# Reading a minibinder's interface with a NifU domain

The starting design is a 90-residue helical minibinder that rests its first and fourth helices, along with nearby loops, against the target, a bacterial NIF system FeS cluster assembly NifU N-terminal domain-containing protein.

Starting design: GPLPFSMREVVEMAKRNPELFLPEEPRYIREAKEAVERVREKYPEQFREYLRLRPELFRAVRRKGYSEEQAERIALKAAELFYEIVEANQ

Target: MFSEAVLDHFRNPRNAGELPGATATVEVSNPVCGDILKLAARIVDARIAEVRFLCRGCTTSIACASVLTERLTGRTPAEARSITAESLSEALGQLPGATFHGAQLAADAAHALLQRLDSNNR

Predicted starting complex, target first:
């Protein structure tokens, strides 16, 4: 059963779309279910100024990506490292184990993004 | 009990965010076609609404620059997501 938070983020996904001129773009996938999450961010003054996502997945994956973009916006990459699959699940009213894969996919995308941003700073 | 939301709500989401409804791989098209058949069988009123809404969905996404083939894929995905959400809340 989906929580009201999941349904809200599915009905009104935050920050969906492409991000022209992104500082970094990453794509992660879940090979078991086939869900794909593309995450793009623009960095301004060492902060994540804008984040957009595109997701091919289920209701839970879309909802988790939506929450993730809200959690990323305005943070430094260092601050964003605290985002975990568990924290995303909690924000959505505690995802049952069968649907937790969406939170893991979103967390994987966040970590991949942060690694890409670290590489760009070399 | 009553459905947690309607086919119209999912179609409106697809009109606002068509990029979230466009699968990249052919295997998802087959799954989405199967979902349309399940909607037809289990939710016939919503299936009729889906058929009624397809022309306006096509016009909306075509106006945003999507091809007719892409509009078809978006419509199929909308039916799949409708089925997923309704079934998960039963």
């Amino acid at each position: 059963m989906f929580s009201e938070a999941v349904l809200d983020h599915f009905r009104n996904p935050r920050n969906a779309g492409e991000l022209p001129g992104a500082t970094a773009t990453v794509e992660v996938s879940n090979p078991v279910c086939g869900d794909i999450l593309k995450l793009a961010a623009r960095i301004v003054d060492a902060r994540i100024a804008e984040v957009r996502f595109l997701c091919r997945g289920c209701t839970t994956s879309i909802a988790c990506a939506s929450v993730l973009t809200e959690r990323l916006t305005g943070r430094t990459p260092a601050e964003a490292r605290s985002i975990t699959a568990e924290s995303l699940s909690e924000a959505l009213g505690q995802l049952p184990g069968a649907t937790f894969h969406g939170a893991q996919l979103a967390a994987d995308a966040a970590h991949a993004l942060l690694q890409r941003l670290d590489s760009n700073n070399r | 009990g009553p459905l947690p939301f309607s086919m119209r709500e999912v179609v409106e989401m697809a009109k606002r965010n068509p990029e979230l409804f466009l699968p990249e791989e052919p295997r998802y098209i087959r799954e989405a076609k199967e979902a349309v058949e399940r909607v037809r069988e289990k939710y016939p009123e919503q299936f009729r609404e889906y058929l009624r809404l397809r022309p306006e969905l096509f016009r909306a996404v075509r106006r945003k620059g999507y091809s007719e083939e892409q509009a078809e894929r978006i419509a199929l995905k909308a039916a799949e997501l409708f089925y997923e959400i309704v079934e998960a809340n039963q």

Binder residues F5, M13, L81 and I85 gather around target F10. Binder L20 lies against a largely nonpolar patch, and binder E84 hydrogen-bonds to target T59. All structures and outcomes here are computed, not measured. Each step tests a mutation against the template, the best design so far.

## N89H

Does N89H retain, exceed or fall short of the template's binding?

Prediction: Retains it.

At the end of binder helix 4, asparagine only grazes target M1 and F2. Histidine rests against both and hydrogen-bonds to the F2 backbone, but these peripheral contacts bring no clear gain. N89 stays.

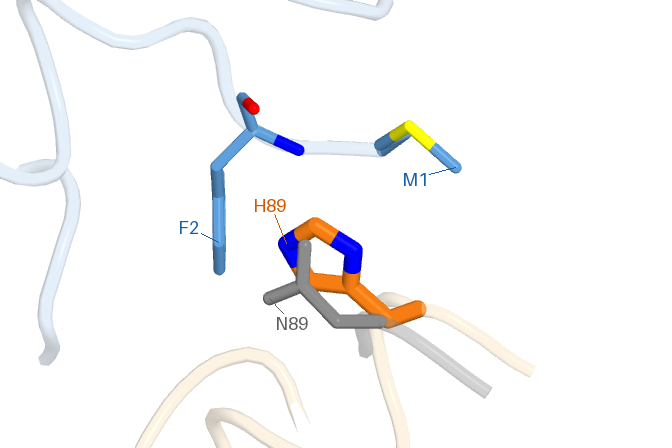
N89H beside target M1 and F2, with the old side chain gray, the new one orange and target residues blue. The close-ups each come from a single predicted structure, whose polar contacts are dashed; the discussion ignores those that don't recur across predictions.

## L20I

How should L20I rank against the template?

Prediction: Level with it.

This loop leucine touches target P13, A16, L54 and C55. Isoleucine keeps the first two and trades the others for F53 and I62. A similarly sized aliphatic group appears to serve equally well, and L20 stays.

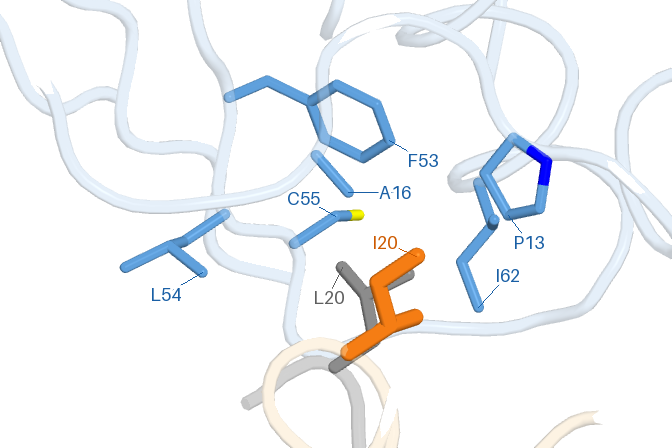
L20I among target P13, A16, F53, L54, C55 and I62.

## L81W

Verdict on L81W?

Prediction: Neutral.

Leucine in helix 4 meets target F10 and C58. Tryptophan lies against T59 and I62 instead, while binder E84 loses contact with target C58. The exchange seems to balance out and is not kept.

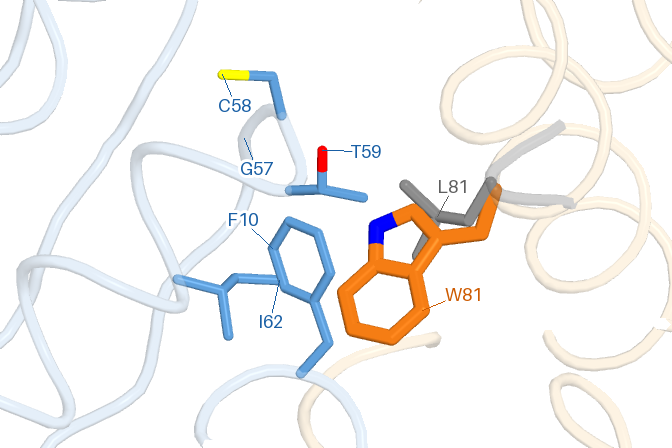
L81W near target F10, C58, T59 and I62.

## F5D

Does F5D match, surpass or fall short of the template's binding?

Prediction: Falls short of it.

In the binder's opening loop, phenylalanine nestles against target L7, F10 and R11. With aspartate, the binder cannot be placed reliably. A possible attraction to R11 apparently cannot replace the ring's nonpolar surface.

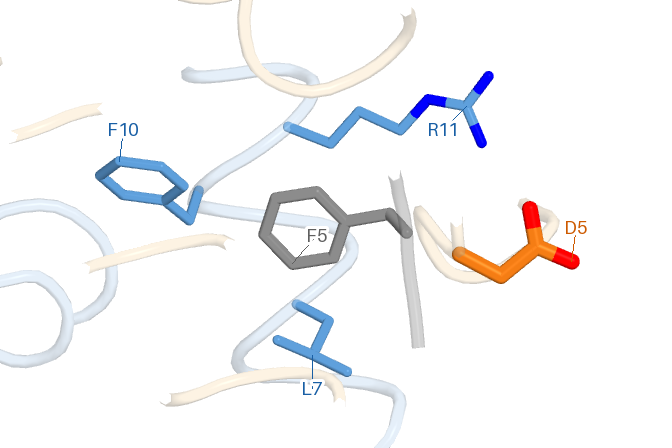
F5D beside target L7, F10 and R11.

## E80G

Where does E80G rank against the template?

Prediction: Level with it.

Neither residue makes a consistent target contact from this helix 4 position, which may explain the tolerance, although binder E84 loses its contact with target C58. E80 stays.

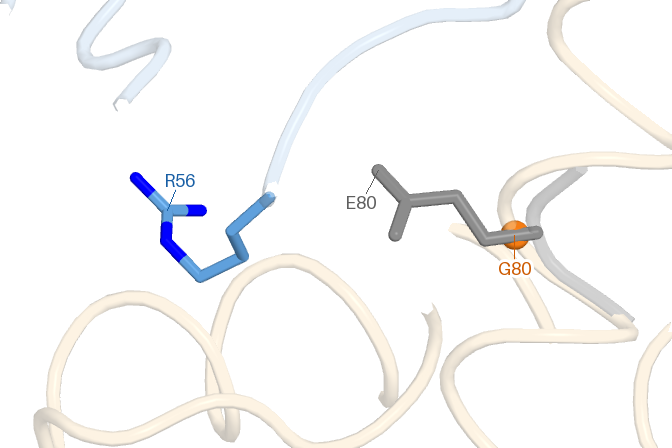
E80G shown with target R56.

## Y28K

Verdict on Y28K?

Prediction: Beneficial.

Tyrosine in helix 2 leans on target R56. Lysine instead forms a salt bridge with target D35, touches G34 and hydrogen-bonds to the C33 backbone. Binder R27 also gains a hydrogen bond to the target V32 backbone. A long, positive side chain seems well matched to this acid and its neighboring carbonyls. Y28K enters the template.

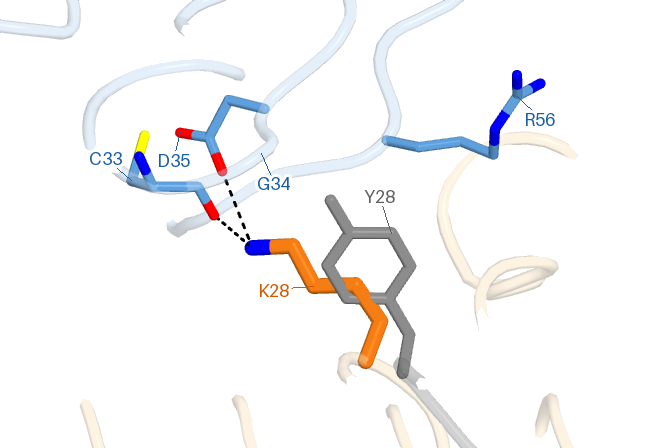
Y28K with target C33, G34, D35 and R56.

## K28F

Does K28F retain, exceed or fall short of the new template's binding?

Prediction: Falls short of it.

Phenylalanine still touches target G34 but cannot make lysine's bonds to C33 and D35, the likely cost. Hydrogen bonds from binder R27 and A88 to target V32 and M1, respectively, also disappear.

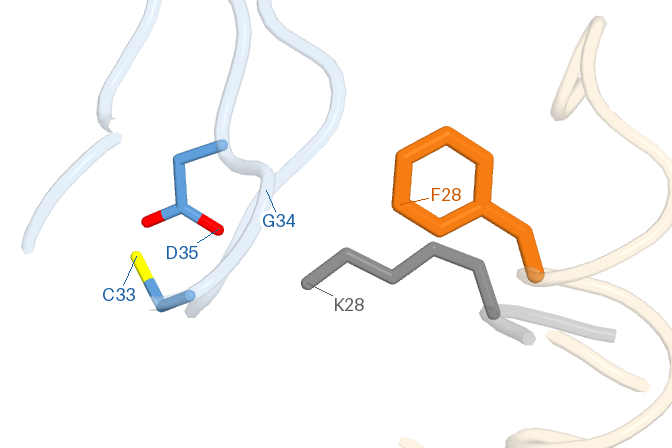
K28F beside target C33, G34 and D35.

## F5G

How should F5G rank against the template?

Prediction: Below it.

Glycine gives up the ring's packing against target L7, F10 and R11, leaving only a glancing contact with R11. Since no charge is introduced this time, the result suggests that the packing itself matters.

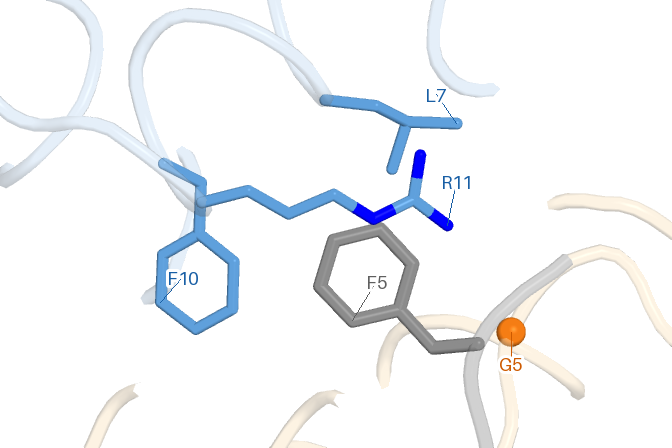
F5G beside target L7, F10 and R11.

## R27F

Verdict on R27F?

Prediction: Neutral.

In helix 2, arginine's hydrogen bond to the target V32 backbone gives way to a ring against target G34. That bond appears replaceable, but with nothing gained, R27 stays.

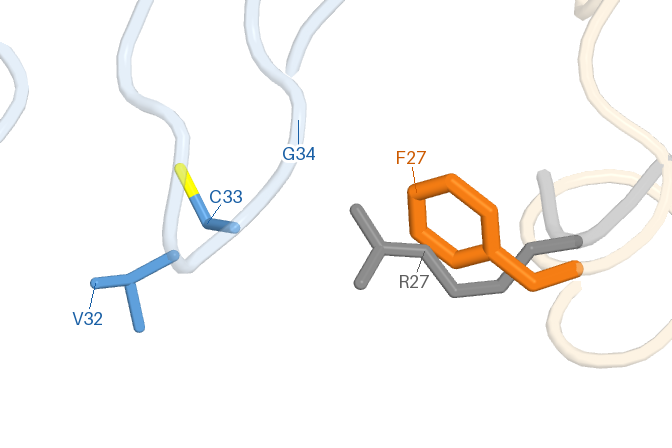
R27F near target V32, C33 and G34.

## L20D

Does L20D match, surpass or fall short of the template's binding?

Prediction: Falls far short of it.

In this template, leucine contacts target P13, A16, F53, L54, C55 and I62. Aspartate leaves no dependable binding arrangement, probably because burying a charge among nonpolar groups strips away its water without compensation.

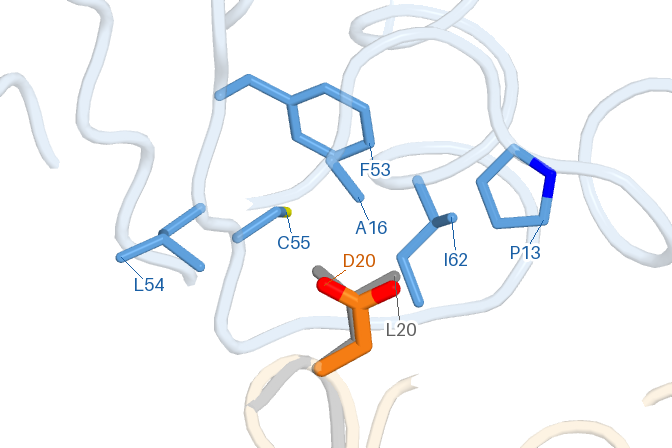
L20D, laid onto the template's pose, among target P13, A16, F53, L54, C55 and I62.

## K28T

Where does K28T rank against the template?

Prediction: Below it.

Short, uncharged threonine holds none of lysine's contacts with target C33, G34 and D35, and binder R27 loses its bond to target V32. Polarity alone seems insufficient here without reach and positive charge.

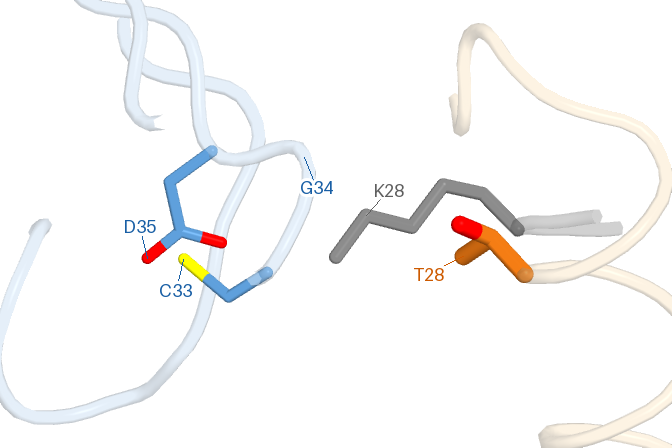
K28T beside target C33, G34 and D35.

## E84L

Verdict on E84L?

Prediction: Strongly detrimental.

Glutamate in helix 4 touches target C58 and hydrogen-bonds to both the backbone and side chain of T59. With leucine, the binder's placement becomes uncertain. A hydrocarbon side chain cannot accept those bonds, which suggests that they anchor the helix.

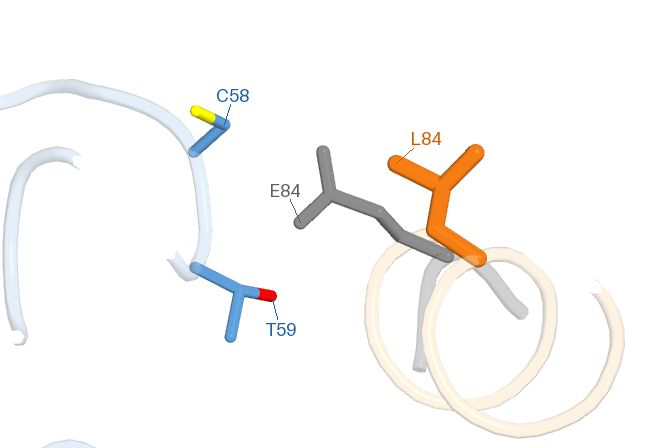
E84L beside target C58 and T59.

## M13I

Does M13I retain, exceed or fall short of the template's binding?

Prediction: Exceeds it by a wide margin.

Both residues press on target F10 and R11 from helix 1, so their own contacts do not explain the gain. Elsewhere, binder N17 now meets target P13, binder F21 meets target F10, and binder E25 forms a salt bridge with target R56. The stiffer, branched isoleucine may help seat the following loop. M13I is carried forward.

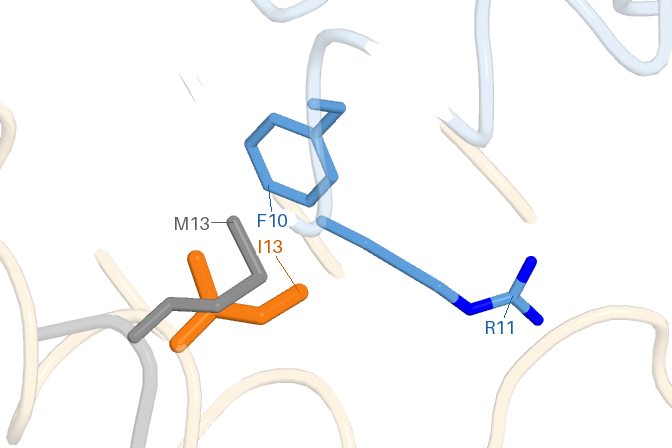
M13I against target F10 and R11.

## L20Y

How should L20Y rank against the template?

Prediction: Far below it.

Leucine fits among target P13, A16, F53, L54 and I62, whereas tyrosine yields no trustworthy complex. Its bulky ring and polar hydroxyl probably suit this hollow poorly.

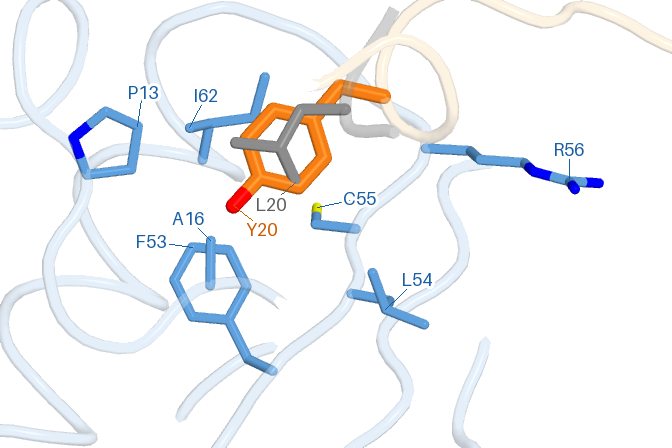
L20Y among target P13, A16, F53, L54 and I62.

## L81H

Verdict on L81H?

Prediction: Beneficial.

Histidine preserves leucine's contacts with target F10 and C58, then adds packing against T59 and hydrogen bonds to its backbone and side chain. Tryptophan, on an earlier template, reaches T59 without these bonds, so combining the original packing with polar bonding may be what helps. L81H joins the template.

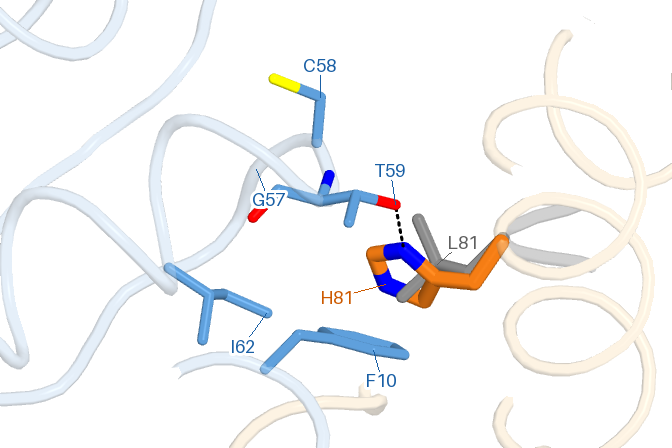
L81H near target F10, G57, C58 and T59.

## L20F

Does L20F match, surpass or fall short of the template's binding?

Prediction: Falls far short of it.

Phenylalanine touches the same target residues as leucine, but the surroundings shift. Among other changes, binder N17 leaves target P13, and binder E24 replaces E25 in the salt bridge to target R56. The contacts do not clearly explain so large a drop, though the ring may be too bulky.

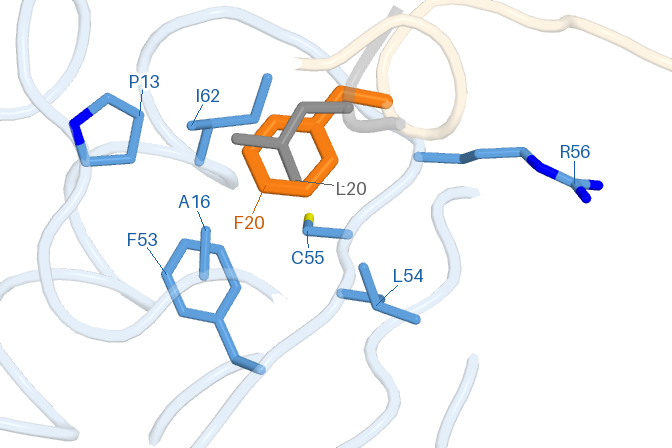
L20F among target P13, A16, F53, L54 and I62.

## F21Y

Where does F21Y rank against the template?

Prediction: Below it.

Either ring meets target F10 from the binder's loop. With tyrosine, however, binder H81 loses its contact with target C58 and its bond to the T59 backbone, and replaces binder K77 in bonding to target G57. The added hydroxyl may disturb how helix 4 sits.

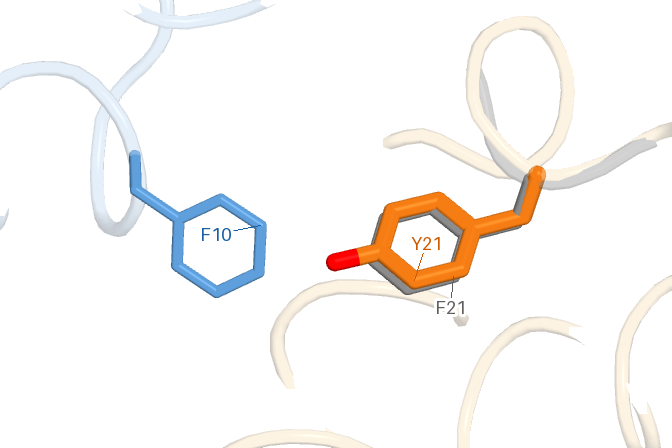
F21Y against target F10.

## L20I on the current template

Verdict on L20I in this setting?

Prediction: Neutral.

Isoleucine keeps leucine's contacts with target P13, A16, F53, L54 and I62. Binder V10 and E25 add packing against target F10 and R56, respectively, without clear benefit. The isomers again look interchangeable, and L20 stays.

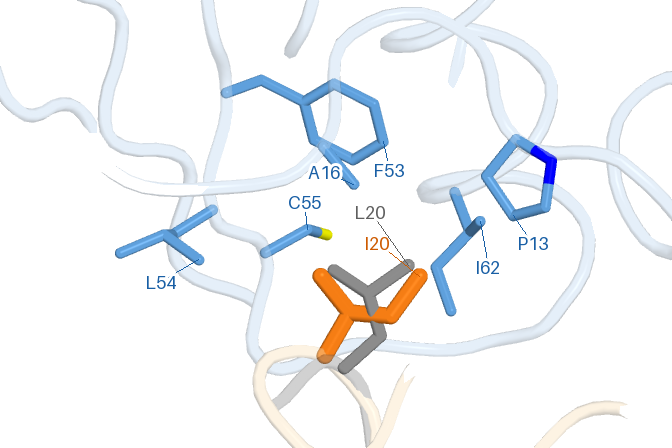
L20I among target P13, A16, F53, L54 and I62.

## E19R

Does E19R retain, exceed or fall short of the template's binding?

Prediction: Retains it.

Both loop residues touch target L54, and arginine adds packing and a salt bridge with target E18. Competition from water may limit that pair's value. E19 stays.

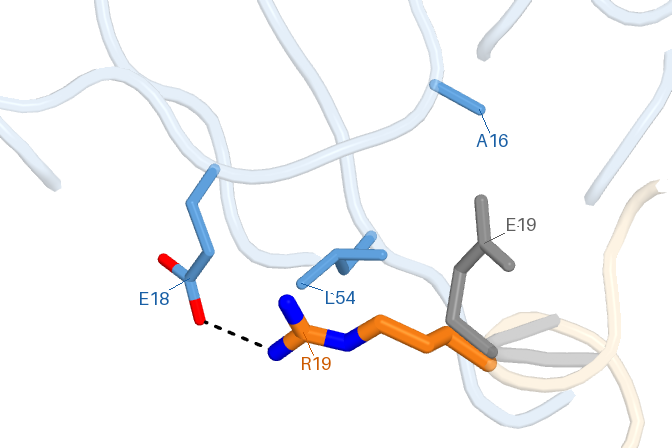
E19R near target A16, E18 and L54.

## What this target wants

The best design carries Y28K, M13I and L81H. It is predicted to bind far better than the start, with a confidently modelled interface.

Final design: GPLPFSMREVVEIAKRNPELFLPEEPRKIREAKEAVERVREKYPEQFREYLRLRPELFRAVRRKGYSEEQAERIALKAAEHFYEIVEANQ

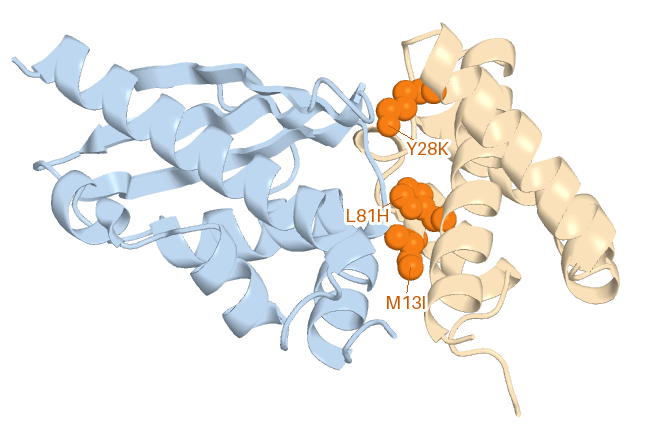
The final complex, with the target pale blue, the binder pale orange and the mutated side chains as orange spheres.

The predictions favor nonpolar packing around target F10, supplied by binder F5, I13 and F21. At binder position 20 they favor a medium aliphatic side chain, leucine or isoleucine. The preferred polar anchors are binder K28, reaching target D35, and binder H81 and E84, both hydrogen-bonding to target T59.

On the binder, they disfavor aspartate or glycine at 5, aspartate or aromatic rings at 20, an added hydroxyl at 21, and removal of the charged groups at 28 and 84. Positions 19, 27, 80 and 89 tolerate the mutations tried, a reminder that an extra contact need not improve predicted binding.